# A minibinder against the strands of an N-acetyltransferase

Let's begin with a tyrosine. It sits on a strand of our target, an N-acetyltransferase from Mucilaginibacter, and offers a partner an aromatic ring, a hydroxyl group and an accessible stretch of backbone. Every structure and outcome we discuss is a computed prediction, untested at the bench.

Here is the target: MNPLNPIIVLIKNEERHHAGSFYVEEDGKRVAEMRYLIRDGIMNIYHTEVKPDLGGHKIGFQLVETGVKFARENNLQILPTCSFARSVFDRTPEFADVRVQEEEE

And here is our starting minibinder, 89 residues long: SQKEENEKVEKDFIKMMFDTLDDLEKNATAAEAEKVLEKVKIEGEKFMKEKFASEDADPTFESKMKNPIKTFQFFLRVLIRRKKKEEAQ

This is the structural model for those sequences.
Amino acid sequence: MNPLNPIIVLIKNEERHHAGSFYVEEDGKRVAEMRYLIRDGIMNIYHTEVKPDLGGHKIGFQLVETGVKFARENNLQILPTCSFARSVFDRTPEFADVRVQEEEE
Amino acid sequence: SQKEENEKVEKDFIKMMFDTLDDLEKNATAAEAEKVLEKVKIEGEKFMKEKFASEDADPTFESKMKNPIKTFQFFLRVLIRRKKKEEAQ
Repeated sequence: MNPLNPIIVLIKNEERHHAGSFYVEEDGKRVAEMRYLIRDGIMNIYHTEVKPDLGGHKIGFQLVETGVKFARENNLQILPTCSFARSVFDRTPEFADVRVQEEEE
Repeated sequence: SQKEENEKVEKDFIKMMFDTLDDLEKNATAAEAEKVLEKVKIEGEKFMKEKFASEDADPTFESKMKNPIKTFQFFLRVLIRRKKKEEAQ
């Protein structure tokens, strides 16, 4: 274990009316969250916010990874609208199975 | 705080978006839904200002509403595509 990056996080999910957030708490305070909307079998990740101090990059990736696992379990596809989520999907080929394929008419 | 106010406005926008999509799904043709999409694209800024008529306009907040507005346009396109397929049958 690297003592400079020891954070083990519990990611919680709160969803109401097909909108929700995956989030991380530290000492009773939200330090990271990923907001989403679900409609038509698509989870749209539209906002990601991560406190930048300890392990922020890892926490952000873990949030997106949790969303991917959730989508697989619920037969959803993901549209990564926010720039952070988009960058994670762009550099993580393992997530491509749930990424929305946009078609033009 | 400003962050809390922005999150409330975002939440209200999302509710309006779902209500609009539900209504269009039940009651609109593809052509009627296309007109709504065009309005959202053209009047996004004006629509946002009407939502905040009781508050000062904030250009930074308009930038933060980009993703919810893009989301609305995306789901409108999905809805329009589905209605066109149904109408072609």

That tyrosine is the target's Tyr46. The binder's helix 1 lies against it and against target Arg35, Leu37 and Arg39. Helix 3 also meets Tyr46, then runs past target Thr81, Asn44 and Ile42 toward Asp40. We compare each mutant with the best design so far, which I'll call the template.

## Along helix 3

The short version for F75W: better predicted binding. The binder's Phe75 rests against target Arg39 and Asn44. Tryptophan keeps both, reaches Leu37 and Ile38, and hydrogen-bonds to the Arg39 backbone, something a phenyl ring cannot do. Either the reach or the bond may help, though contacts also shift elsewhere. Trp75 joins the template.

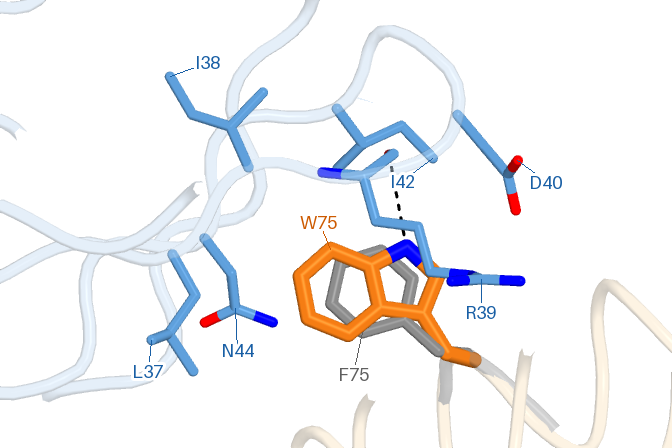
F75W beside target Leu37, Ile38, Arg39 and Asn44, with the old side chain gray, the new one orange and target residues blue. Here and below, any dashes link polar atoms that lie close in one sampled model; the description keeps to bonds found in a majority of the models.

Here's what V78N does to this binder: it leaves predicted affinity about unchanged. Valine only grazes target Asp40, and asparagine just brushes Asp40 and Ile42. With so little contact, polarity seems to matter little, and we keep Val78.

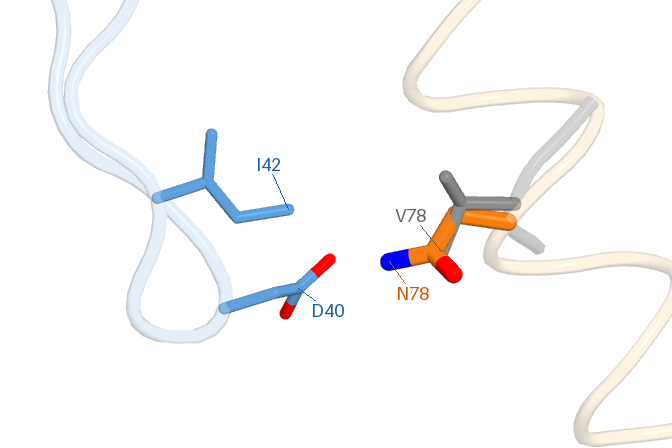
V78N near target Asp40 and Ile42.

So here's the deal with the S63T mutant: it is predicted to bind about the same. Serine skims target Tyr46 and His47, while threonine has no lasting contact. There is apparently little to lose, and Ser63 stays.

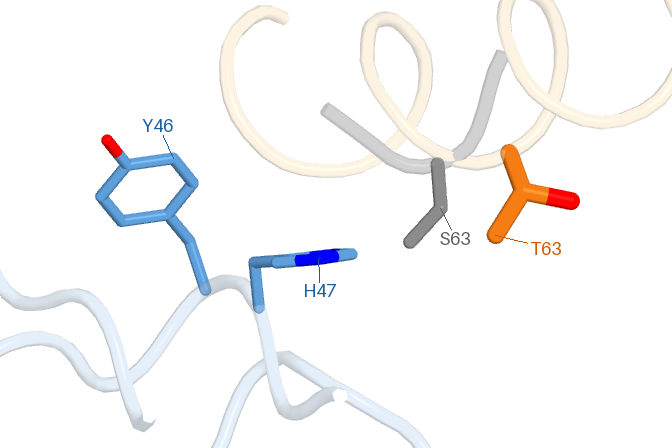
S63T near target Tyr46 and His47.

## Around the target's Asn44 and Tyr46

What T71V does to predicted binding, relative to the template, is improve it. Threonine touches target Leu37 and hydrogen-bonds to Asn44. Valine, similar in shape but with a methyl replacing the hydroxyl, gives up that bond and sits against Asn44 and Thr81. Perhaps the bond does not repay the cost of taking a hydroxyl out of water. We carry Val71 forward.

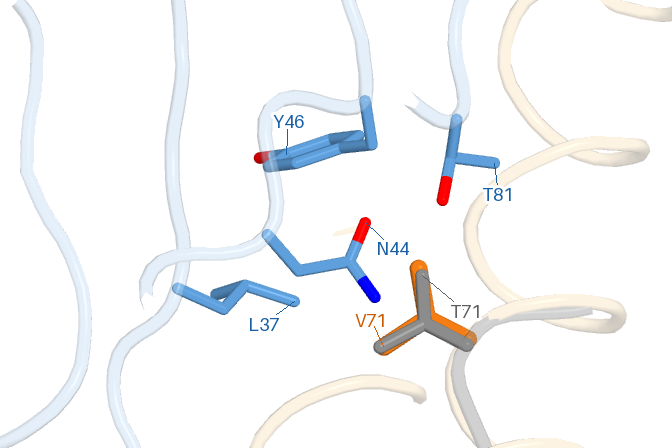
T71V among target Leu37, Asn44, Tyr46 and Thr81.

The short version for N67V: worse predicted binding. On helix 3, Asn67 hydrogen-bonds to the backbone of target Tyr46 while touching that residue and Thr81. Valine keeps both neighbors but cannot make the bond, and the binder's Pro68 and Lys70 lose their contacts too. We keep Asn67.

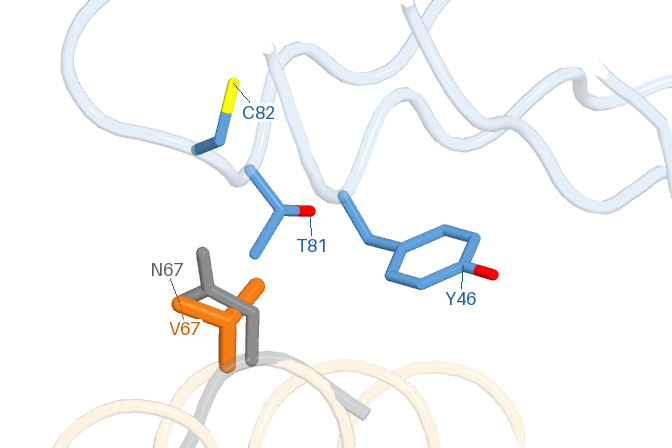
N67V beside target Tyr46, Thr81 and Cys82.

Here's what N67A does: it lowers predicted affinity. Alanine still touches target Tyr46, but loses Thr81 and the backbone bond. Two side chains of different size now share the missing bond and the poorer result, which suggests that the amide is what matters. Asn67 stays.

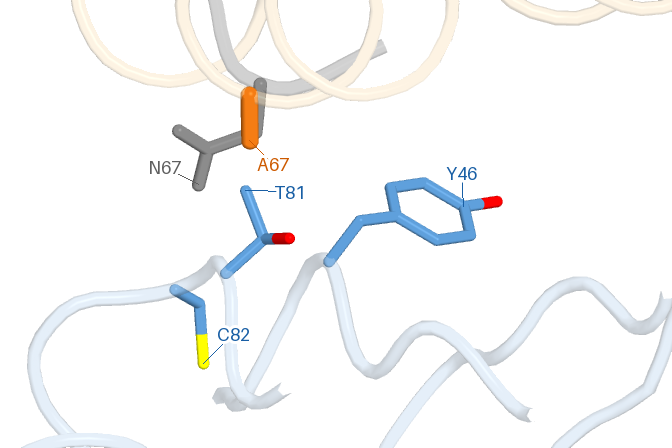
N67A beside target Tyr46, Thr81 and Cys82.

So here's the deal with the P68L mutant: it is expected to bind the target better. Both proline and leucine lean on target Tyr46. Elsewhere, binder Lys64 now reaches Tyr46, and binder Phe74 regains a contact with target Val100 that disappears with T71V. Proline lacks the backbone hydrogen a helix normally uses, so leucine may let helix 3 settle more comfortably. Leu68 enters the template.

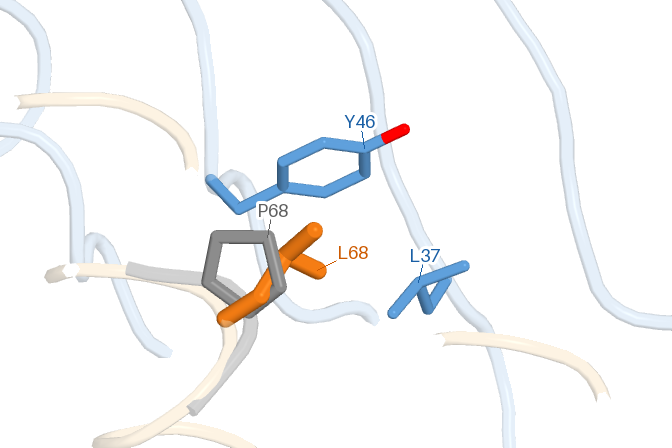
P68L next to target Leu37 and Tyr46.

What E10Q does to predicted binding is essentially nothing. Over on helix 1, Glu10 forms a salt bridge with target Arg35 and a hydrogen bond to Tyr46. Glutamine manages only a hydrogen bond to Arg35, so the charge here looks dispensable. The template keeps Glu10.

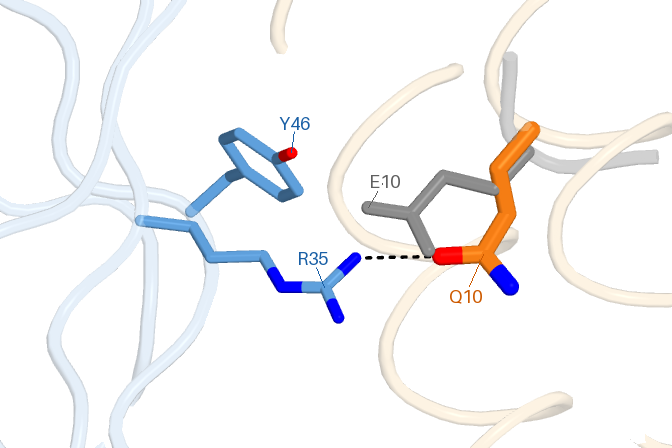
E10Q with target Arg35 and Tyr46.

## The middle and far end of helix 3

The short version for W75N: likely no change in predicted binding. Tryptophan spans target Leu37, Ile38, Arg39, Ile42 and Asn44, whereas asparagine only touches Arg39, without the backbone bond. You might expect a penalty, given the earlier gain, and the contacts don't explain its absence. We keep Trp75, but cannot call it essential in this template.

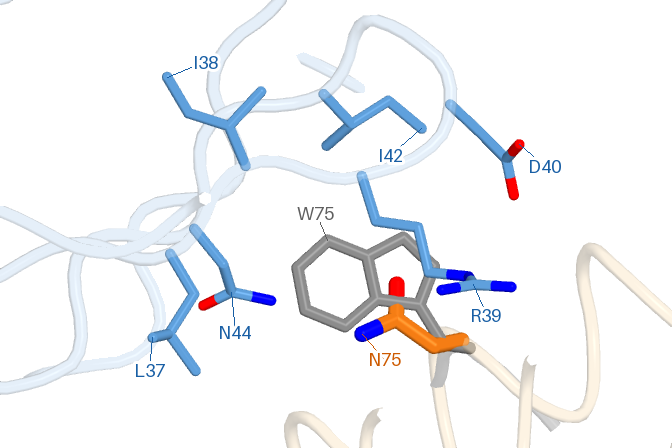
W75N beside target Leu37, Ile38, Arg39, Ile42 and Asn44.

Here's what Q73K does to this binder: it leaves computed affinity about where it is. Neither glutamine nor lysine holds any consistent contact with the target, so the added charge presumably finds no partner. Gln73 remains.

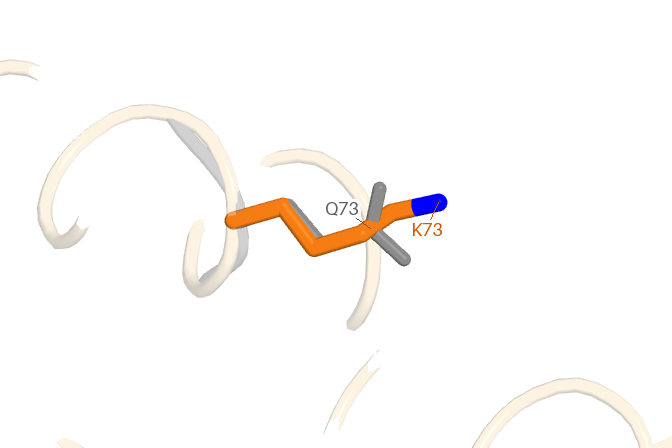
Q73K, with no target residue close enough to be drawn.

So here's the deal with K70E: modelled binding is about the same. Lysine lies against target Thr81, and glutamate only just reaches it. That neighbor is uncharged, which may be why reversing the charge is tolerated. We stay with Lys70.

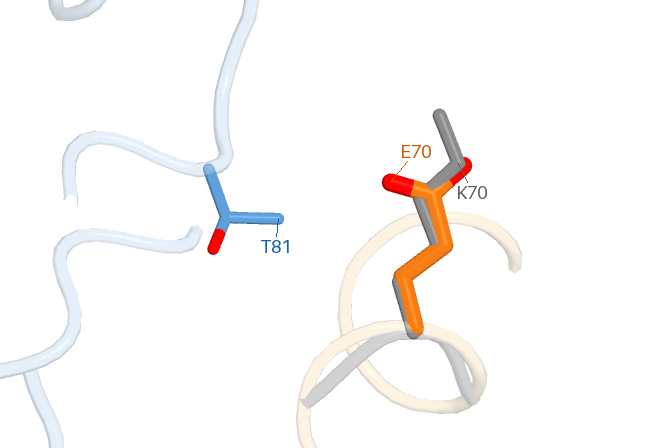
K70E next to target Thr81.

What the F74W mutant does to predicted binding is next to nothing. Either ring covers the same hydrophobic patch, target Ile42, Leu79 and Val100. The larger ring finds no new partner, so phenylalanine seems sufficient, and it stays.

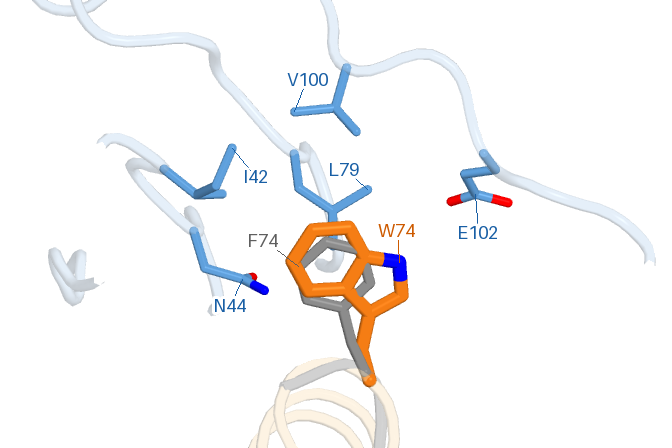
F74W facing target Ile42, Leu79 and Val100.

The short version for V71E: binding is predicted to be weaker. Valine sits against target Asn44 and Thr81, and glutamate against Leu37 and Asn44. Meanwhile, binder Lys70 loses Thr81, and binder Trp75 loses both Ile38 and its bond to the Arg39 backbone. A longer, charged side chain probably fits this spot poorly, in line with valine outperforming threonine. We keep Val71.

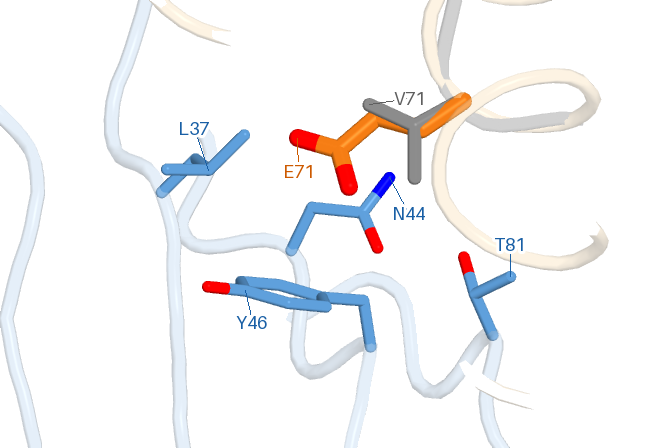
V71E among target Leu37, Asn44, Tyr46 and Thr81.

Here's what R82Y does: it keeps predicted affinity roughly level. Arginine forms a salt bridge with target Asp40, while tyrosine finds no stable partner. A new salt bridge appears between binder Glu25 and target Arg39, and may offset the loss. Arg82 stays in the template.

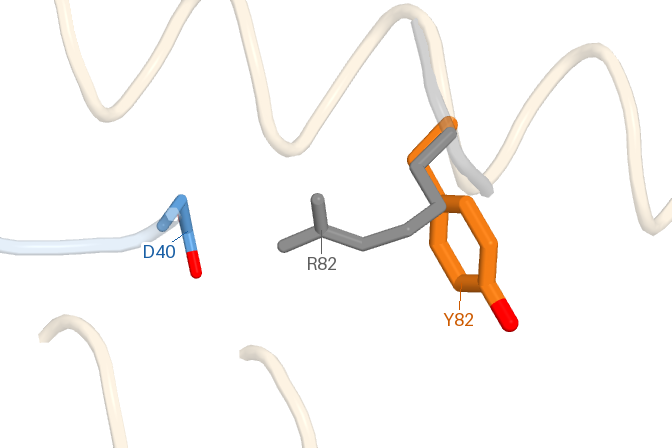
R82Y near target Asp40.

## Helix 1 over the target's Leu37

So here's the deal with the F18W mutant: it is predicted to bind about as well as the template. Phenylalanine meets target His18, Leu37 and Arg39, and so does tryptophan. The extra bulk appears to buy nothing, and we retain Phe18.

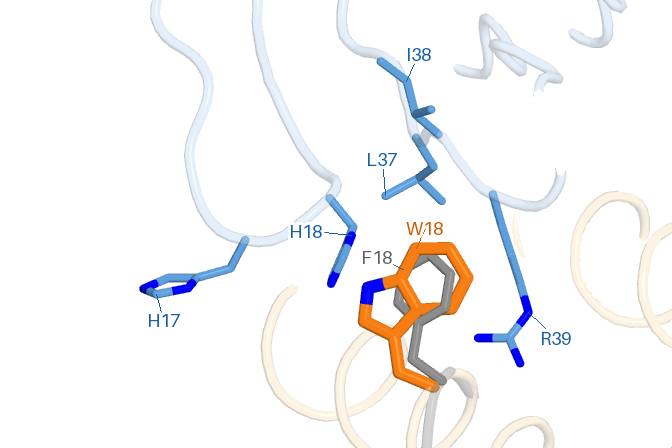
F18W beside target His18, Leu37 and Arg39.

What I14L does to computed binding is essentially nothing. Both isomers rest on target Leu37, which suggests that this hydrophobic contact is indifferent to where the side chain branches. We keep Ile14.

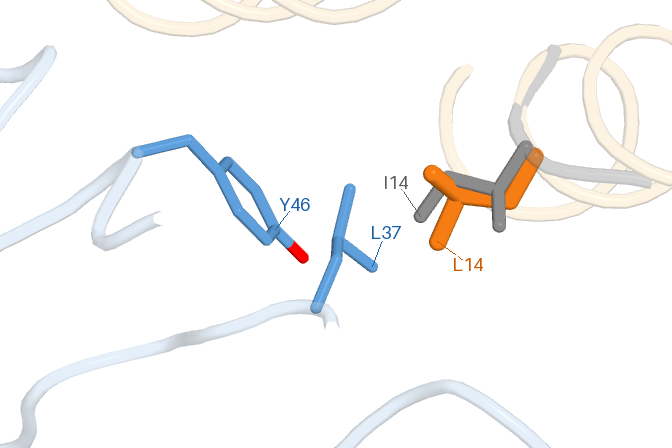
I14L near target Leu37 and Tyr46.

## The whole interface

Our best design overall carries F75W, T71V and P68L. Its predicted binding is far better than the starting design's, and its interface is modelled with confidence.

Here is its sequence: SQKEENEKVEKDFIKMMFDTLDDLEKNATAAEAEKVLEKVKIEGEKFMKEKFASEDADPTFESKMKNLIKVFQFWLRVLIRRKKKEEAQ

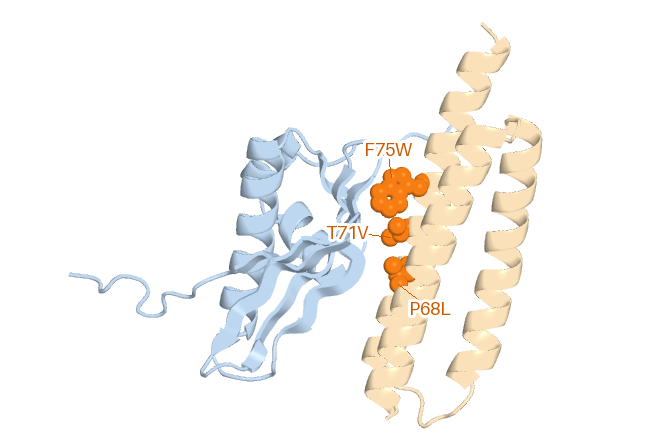
The whole final complex, with the target pale blue, the binder pale orange and the side chains changed by P68L, T71V and F75W as orange spheres.

So what does this target want? The predictions put the decisive positions on the binder's helix 3. They favor asparagine at 67, hydrogen-bonded to the backbone of target Tyr46, and leucine over proline at 68. At 71, opposite target Asn44, they favor a small nonpolar side chain. At 75 they prefer tryptophan to phenylalanine, although asparagine does about as well once Val71 and Leu68 are present.

Around that core, the modelled binder sets Phe74 on the target's Ile42, Leu79 and Val100, and Ile14 and Phe18 on its Leu37. Enlarging either ring brings no predicted gain. Salt bridges reach target Arg35, Arg39, Asp40 and Glu103, but the binder's charge at 10 or at 82 can be removed singly with little effect. What the predictions advise against is trading the amide at 67 for a small nonpolar group, or putting a negative charge at 71.